A nanobody against the helical surface of FAM136A

How does a binder grip a helical surface where glutamines and acidic residues lie among nonpolar side chains? It has to cover the greasy parts while compensating any polar group it takes from water. That was the problem posed to a nanobody by protein FAM136A from Nannochloropsis gaditana. All structures and binding effects here came from computation, and none were measured.

The target sequence was: MTDPQARLQAAVTTCMDKLDRAYIRKLSKNAYSCMAACHDHSSYTSQDVQQCVGACSTGLQEINALISNELQYFQNRLQRCQQSCEDEVRDTQAKAGGGKPDPSQQAKLQGIYDKCVGKCVDTHLPLVNAMEAKLAGECKKRL

The starting nanobody was: DVQLQASGGGSVQAGGSLRLSCVASQNIVKDYFMGWYRQVPGSQRERVALIVGKDIVYAGSVEGRFTISRDNAKNSIYLQMNNLKPEDSAVYYCRAFGLSSYWGQGTQVTVSS

This is the structural model for those sequences.
């Protein structure tokens, strides 16, 4: 059984790699081609060239912002889930009388936390697929 | 319990450069999503740069000027800030997040005209 944090990071990394290979590299190539073409107009002033260049990257910048927002939304979901796991550990410790746990009780509390966090990952891995589909759709709109 | 120690802030003239560092107290930088955020008093924290696996996402306002990097052996991330502008003045925070979320204490960057 792979570490829950590592499983989560691998899933998100795979999602980002797929989006990069399928869409983002194409968007980047289009932006660079657009910027290069801005320099072909003999009638442009230096200011016109800079304005042209700036406009070429708008779609890519929008995609980067959407990626950031989706990752933040996803992280907020995980944080709430992880906080519930902390509450479960606190509740368990309170039932045992509270105070500083000995090594045996610390191991038990760690086991409860680890199992709870594992469930958090299980619950949120399918959301990575939804995020990928949404971001893929947004990328397609801009190709 | 994970602690993040951010450093490298300071005062610099517009057009100058600074390099921020963030060291984690435990060996987590490899396995967590890492990022830099900034905050001007009275505003919400703004995402500046994120590392997600091998992919990097920048805020549009800093793209081309800022570079985030990671050194897993030193359990650290960095933010190289070039061509600084007065609007980059803020407290900069590093963050490690995933199943848990950890914030550094922040380091002040001040860019004068």
């Amino acid at each position: 059984m792979t570490d829950p944090q590592a499983r989560l990071q691998a899933a998100v990394t795979t999602c980002m790699d797929k989006l990069d290979r399928a869409y983002i590299r194409k968007l980047s190539k289009n932006a660079y081609s657009c910027m290069a073409a801005c320099h072909d107009h003999s009638s442009y002033t230096s200011q016109d060239v800079q304005q042209c260049v700036g406009a070429c990257s708008t779609g890519l910048q929008e995609i980067n912002a959407l990626i950031s927002n989706e990752l933040q939304y996803f992280q907020n979901r995980l944080q709430r889930c992880q906080q519930s796991c902390e509450d479960e550990v606190r509740d368990t410790q309170a039932k045992a009388g509270g105070g500083k746990p000995d090594p045996s009780q610390q191991a038990k509390l760690q086991g409860i936390y680890d199992k709870c966090v594992g469930k958090c990952v299980d619950t949120h891995l399918p959301l990575v697929n939804a995020m990928e589909a949404k971001l893929a759709g947004e990328c397609k709109k801009r190709l | 319990d994970v602690q993040l120690q951010a450093s490298g802030g300071g005062s610099v003239q517009a057009g100058g450069s600074l390099r921020l560092s963030c060291v984690a107290s435990q060996n987590i930088v490899k396995d967590y999503f890492m990022g830099w955020y900034r905050q001007v008093p009275g505003s919400q924290r703004e995402r500046v740069a994120l590392i997600v696996g091998k992919d990097i996402v920048y805020a549009g306002s800093v793209e081309g000027r800022f570079t985030i990097s990671r050194d897993n052996a030193k359990n650290s991330i960095y933010l190289q800030m070039n061509n600084l502008k007065p609007e980059d003045s803020a407290v900069y925070y590093c963050r490690a997040f995933g199943l848990s979320s950890y914030w550094g204490q922040g380091t002040q960057v001040t860019v004068s005209s």

Residues are numbered sequentially along each chain, without an antibody scheme. At each step, a script changed the current lead, the best design so far, in its binding loops, CDR1, CDR2 and CDR3.

The first step combined Y32K and F33V in CDR1. Tyr32 had rested on the target's Gln5 and made a backbone hydrogen bond to Gln9, while Phe33 covered target Gln9 and Val12. The variant was far less likely to bind, by the model, and had no reliable placement. Losing aromatic surface may explain this, though neither change was isolated.

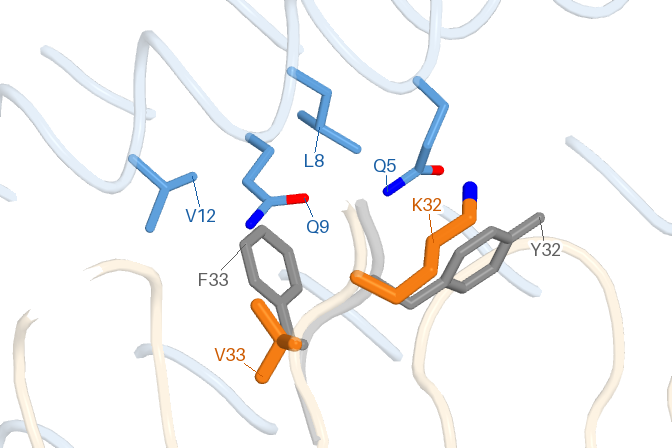
F33V and Y32K are overlaid on the earlier pose near target Gln5, Gln9 and Val12, with old side chains gray, new ones orange and target residues blue. Throughout, dashed lines are the polar contacts of just the one model drawn; some don't hold up in repeat predictions, and the text doesn't count them.

Next came G53Q in CDR2, where glycine had grazed the target's Gln9 and Thr13. This was computed to be highly unfavorable. No convincing complex emerged, perhaps because glutamine needed more room or could not adopt glycine's backbone shape.

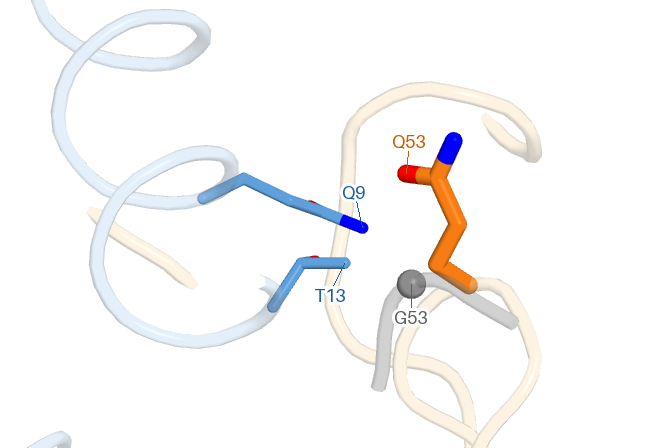
G53Q is shown beside target Gln9 and Thr13.

D55F replaced a CDR2 aspartate that lay against the target's Met16, close to its Asp17 and Asp20. The modelled interface improved greatly, and this became the current lead. Phe55 spread across target Met16, Asp20, Ile24 and Ile67, although the binder's Leu99 lost contact with target Leu8. The change probably did two jobs, removing repulsion between negative charges and covering a largely nonpolar patch with a ring.

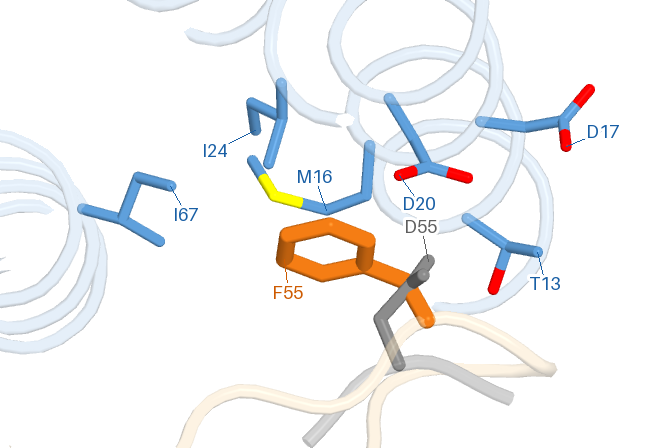
D55F is shown among target Met16, Asp17, Asp20, Ile24 and Ile67.

The fourth step paired F33I in CDR1 with S100Y in CDR3. Phe33 had covered the target's Gln9 and Val12, whereas Ser100 scarcely reached target Gln75 and Gln82. The pair outperformed the current lead in silico and was carried forward with Phe55. Ile33 now met target Leu71, and Tyr100 lay against target Gln82 and hydrogen-bonded to Tyr113. The binder's Leu50 and Phe97 also gained contact with target Ser68 and Leu71, respectively. Tyrosine's reach and the repacking around isoleucine may both have contributed.

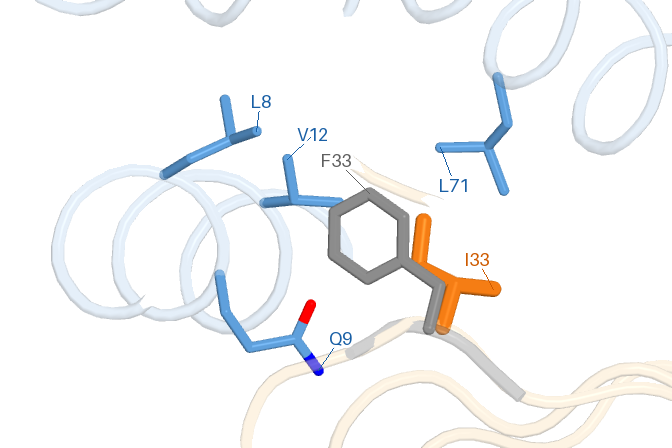
F33I is shown with target Leu8, Gln9, Val12 and Leu71.

Y32T, G98T and Y100M then altered CDR1 and CDR3 together. On the target, Tyr32 had engaged Gln5 and Gln9, Gly98 had made a backbone hydrogen bond to Gln75, and Tyr100 had reached Gln82 and Tyr113. The combination was expected to hurt badly. The model could not place it with confidence, and either the lost rings or crowding at the former glycine could have been responsible.

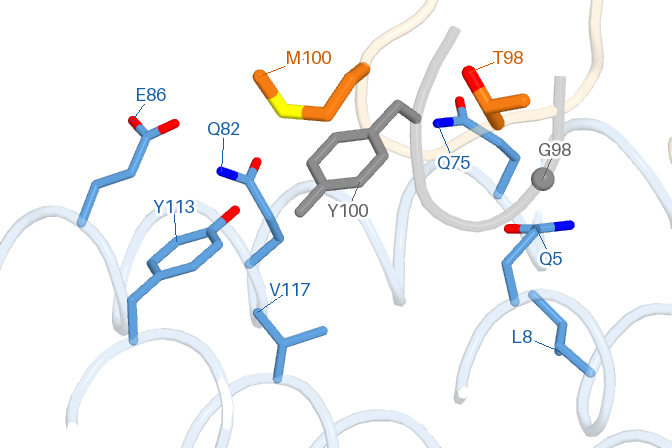
Y100M and G98T are overlaid on the earlier pose near target Gln75, Gln82 and Tyr113.

In the sixth step, Y32K accompanied F97E. Tyr32 had contacted the target's Gln5 and Gln9, and Phe97 in CDR3 had leaned on target Leu71 and Gln75. This variant underperformed severely in silico, with no dependable binding arrangement. Burying charges where rings had been would plausibly be costly, but the separate effects remained unknown.

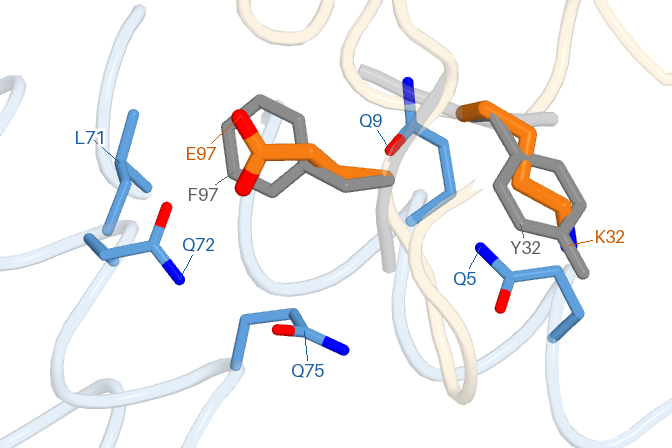
Y32K and F97E are overlaid on the earlier pose near target Gln5, Gln9, Leu71 and Gln75.

S101G removed a small CDR3 side chain at a position that only brushed the target's Gln75. The change was computed to be unfavorable. Glycine brushed the same residue, so the contacts did not explain the result; a floppier loop was one possibility.

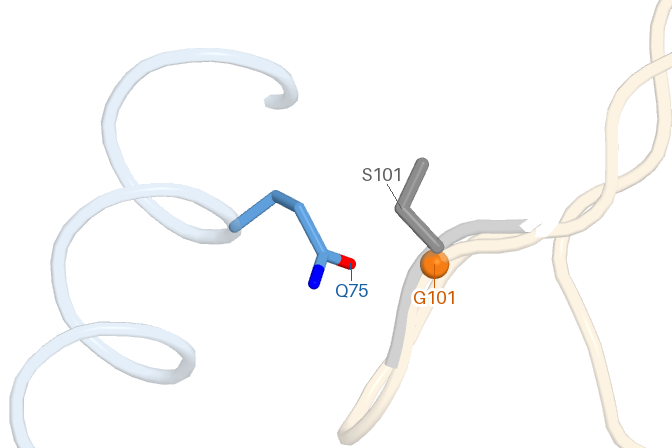
S101G is shown beside target Gln75.

R95Y and Y100T followed, both in CDR3. Arg95 had hydrogen-bonded to the target's Gln72, and Tyr100 had engaged target Gln82 and Tyr113. The modelled interface deteriorated sharply. Tyr95 settled against target Gln75 instead, while Thr100 hardly reached the surface. Elsewhere, the binder's Ile33 shifted from target Leu71 to Gln9 and Val12, and the binder's Asp31 and Leu50 lost contacts. The new packing apparently could not replace what the long, hydrogen-bonding side chains had supplied.

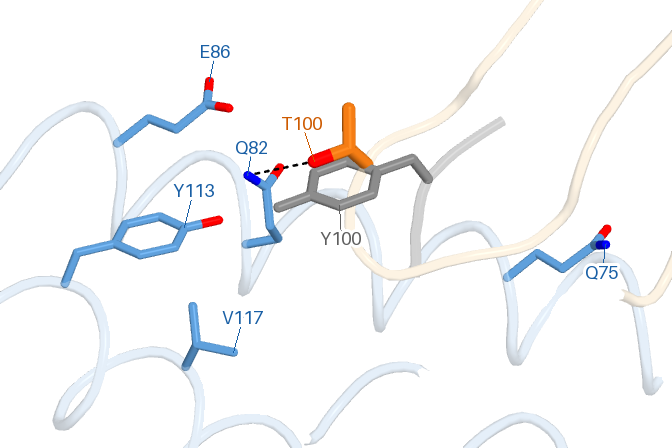
Y100T is shown with target Gln75, Gln82 and Tyr113.

The ninth step joined F55N in CDR2 to F97Y in CDR3. Phe55 had covered the patch around the target's Met16 and Ile24, and Phe97 had touched target Leu71 and Gln75. By the model, binding became much less likely, and no trustworthy pose was found. Both changes added polarity against nonpolar target residues, which may have been the trouble at either position.

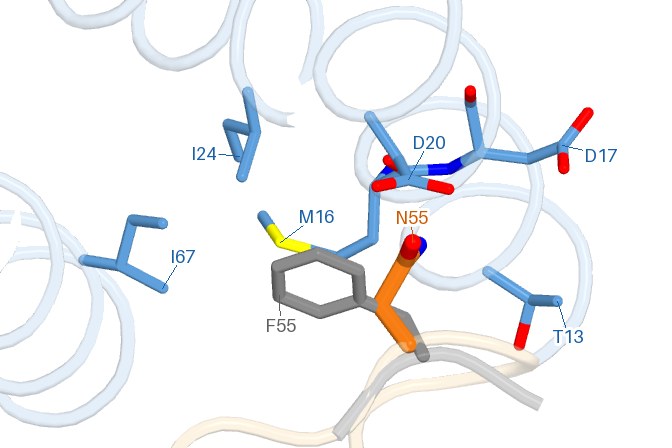
F55N is overlaid on the earlier pose near target Met16, Asp20, Ile24 and Ile67.

Y58L exchanged a CDR2 tyrosine that just skimmed the target's Asn64. It performed about the same in silico, and the current lead stayed. Leucine skimmed the same residue, suggesting that the ring added little. The binder's Tyr100 gained packing against target Tyr113, while Ile33 left target Leu71 and the framework's Arg47 lost a hydrogen bond to target Ser68.

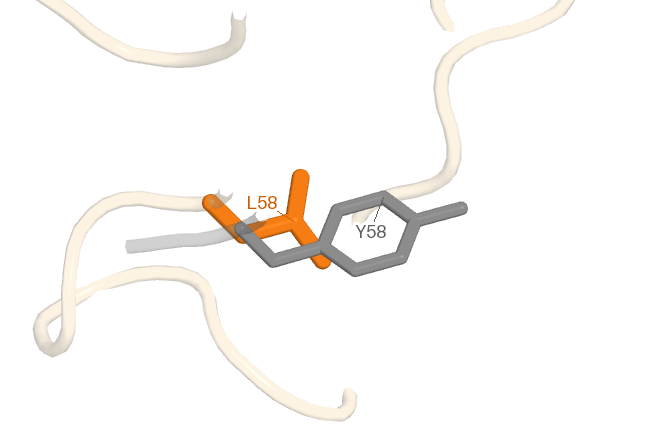
Y58L is shown with no target residue close enough to draw.

K30Q changed a CDR1 lysine that, in the current lead, made only glancing contact with the target's Gln9. The change was computed to be roughly neutral and was not kept. Glutamine sat just as loosely, so the charge probably mattered little.

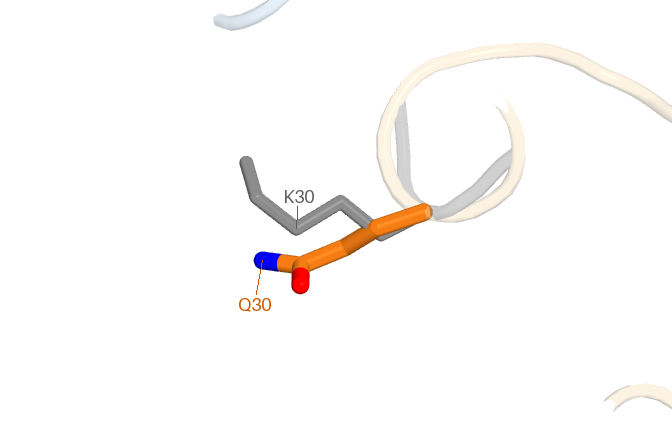
K30Q is shown with no target residue within drawing range.

Then came V52I in CDR2 with R95N in CDR3. Val52 had nestled against the target's Val12 and Met16, and Arg95 had bonded to target Gln72. Together they were expected to hurt. Ile52 touched target Thr13 and Met16, Asn95 found no lasting partner, and contacts elsewhere shifted as in the eighth step. Both variants lacked Arg95, which suggested, without proving, that its reach helped position the nanobody.

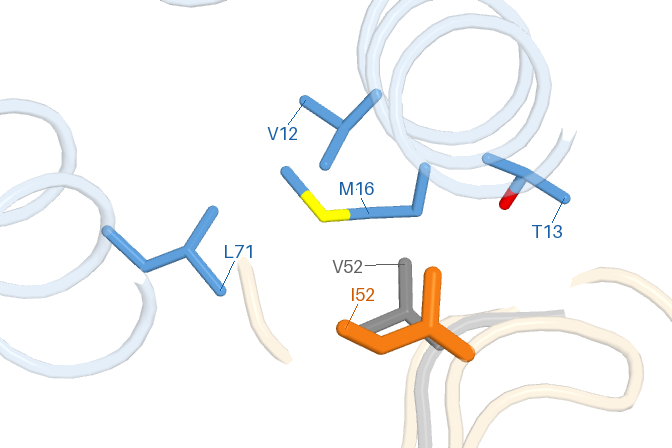
V52I is shown among target Val12, Thr13, Met16 and Leu71.

L50D put an acid in CDR2 where leucine had pressed against the target's Ser68. The modelled interface deteriorated greatly. Asp50 only grazed target Leu71, and the binder's Ile33 and Phe97 both lost their packing there, although Ile33 gained a backbone hydrogen bond to target Gln9. A short, charged side chain likely disrupted a nonpolar cluster.

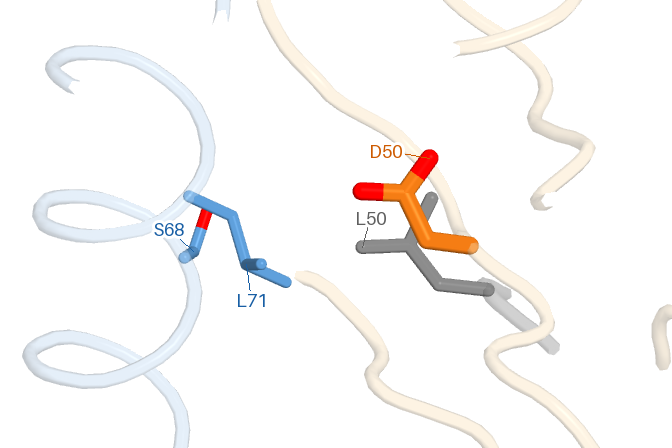
L50D is shown beside target Ser68 and Leu71.

I33Q replaced the CDR1 isoleucine resting on the target's Leu71. The variant underperformed by a wide margin in silico and had no reliable placement. Since both phenylalanine and isoleucine had supported a complex, this position seemed to prefer a sizeable nonpolar side chain to an amide.

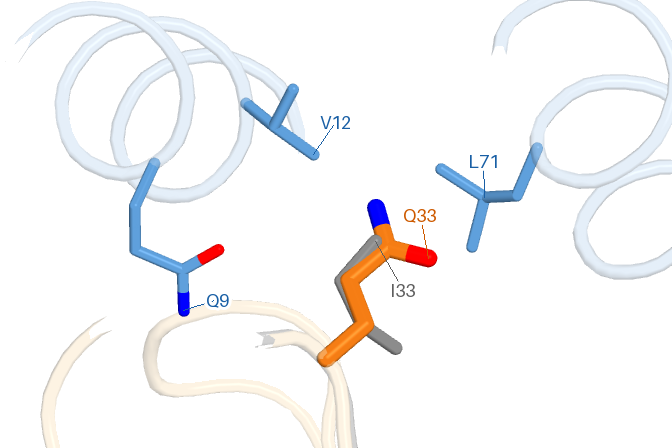
I33Q is overlaid on the earlier pose near target Gln9, Val12 and Leu71.

Y32P changed only the CDR1 tyrosine that lay on the target's Gln5 and made a backbone hydrogen bond to Gln9. It was computed to be strongly unfavorable, leaving the binding geometry uncertain. Every replacement of Tyr32 had removed the ring, a plausible common cause, though proline could also have distorted the backbone.

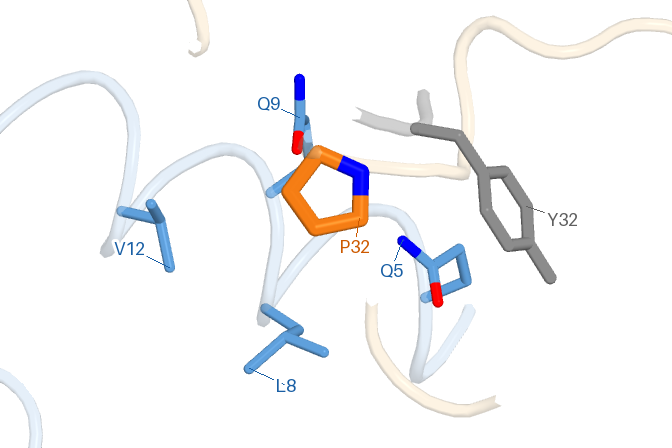
Y32P is overlaid on the earlier pose near target Gln5, Leu8, Gln9 and Val12.

The sixteenth step combined I56P, V57I and Y58L in CDR2. Ile56 had lacked a steady partner, Val57 had rested on the target's Asn64, and Tyr58 had skimmed that same residue. The design was more likely to bind, by the model, and became the current lead. Ile57 reached target Ile67 as well as Asn64, taking over the Ile67 contact from the binder's Phe55, and the framework's Arg47 gained a hydrogen bond to target Asn69. Pro56 and Leu58 remained peripheral. Because Y58L alone had been neutral, the larger isoleucine, a stiffening proline or their combination seemed the likelier cause.

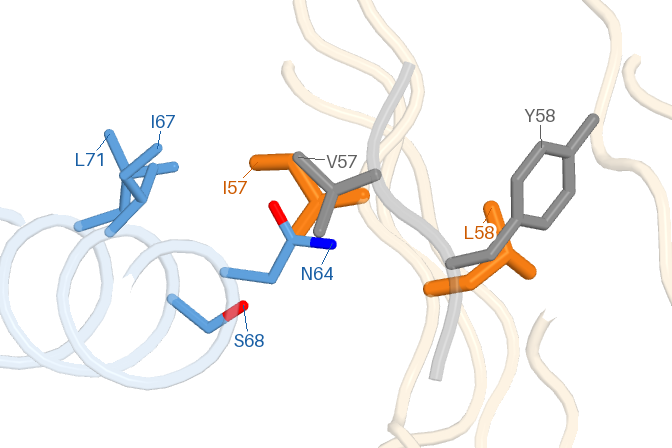
V57I and Y58L are shown with target Asn64, Ile67, Ser68 and Leu71.

G98N added a side chain to the CDR3 glycine that made a backbone hydrogen bond to the target's Gln75. This was expected to hurt severely, and no convincing complex emerged. As with the earlier variant carrying threonine here, tight space or a backbone shape suited to glycine could explain it.

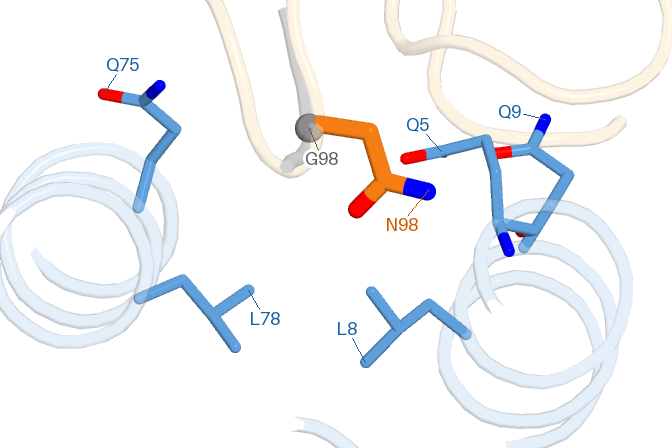
G98N is overlaid on the earlier pose near target Leu8, Gln75 and Leu78.

The best design overall came from the sixteenth step and carried F33I, D55F, I56P, V57I, Y58L and S100Y. It far outperformed the starting nanobody in silico, with a confidently predicted interface.

Its sequence was: DVQLQASGGGSVQAGGSLRLSCVASQNIVKDYIMGWYRQVPGSQRERVALIVGKFPILAGSVEGRFTISRDNAKNSIYLQMNNLKPEDSAVYYCRAFGLYSYWGQGTQVTVSS

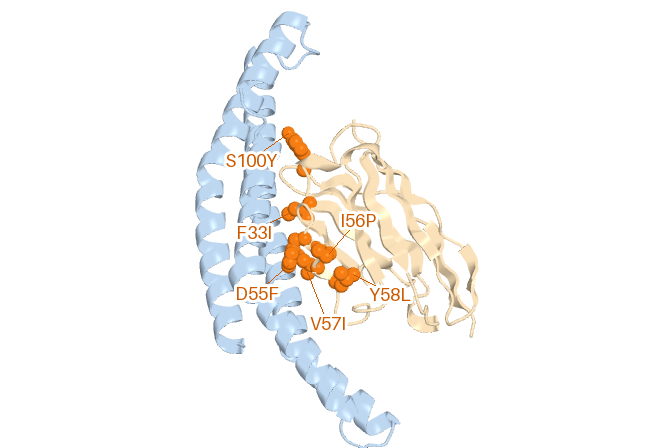
The whole final complex is shown with the target pale blue, the binder pale orange and side chains that differ from the start as orange spheres.

What did this target want? In CDR2, the predictions favored nonpolar side chains: Phe55 over the target's Met16 and Ile24, Val52 against its Val12 and Met16, Ile57 reaching its Ile67, and Leu50 beside its Ser68. In CDR1, they favored aromatic Tyr32 on target Gln5 and a nonpolar residue at position 33, both finishing with backbone hydrogen bonds to target Gln9. In CDR3, the preferred design kept Gly98 small between the packing side chains of Phe97 and the untested Leu99, while long hydrogen-bonding residues, Arg95 and Tyr100, reached target Gln72 and Tyr113. The evidence for binder positions 52, 57, 95, 97 and 100 came only from combined changes.

The predictions argued against placing an acid near the target's Asp17 and Asp20, putting charged or polar groups into the cluster around its Leu71, removing the binder's Tyr32 ring, or adding bulk at the binder's Gly53 and Gly98.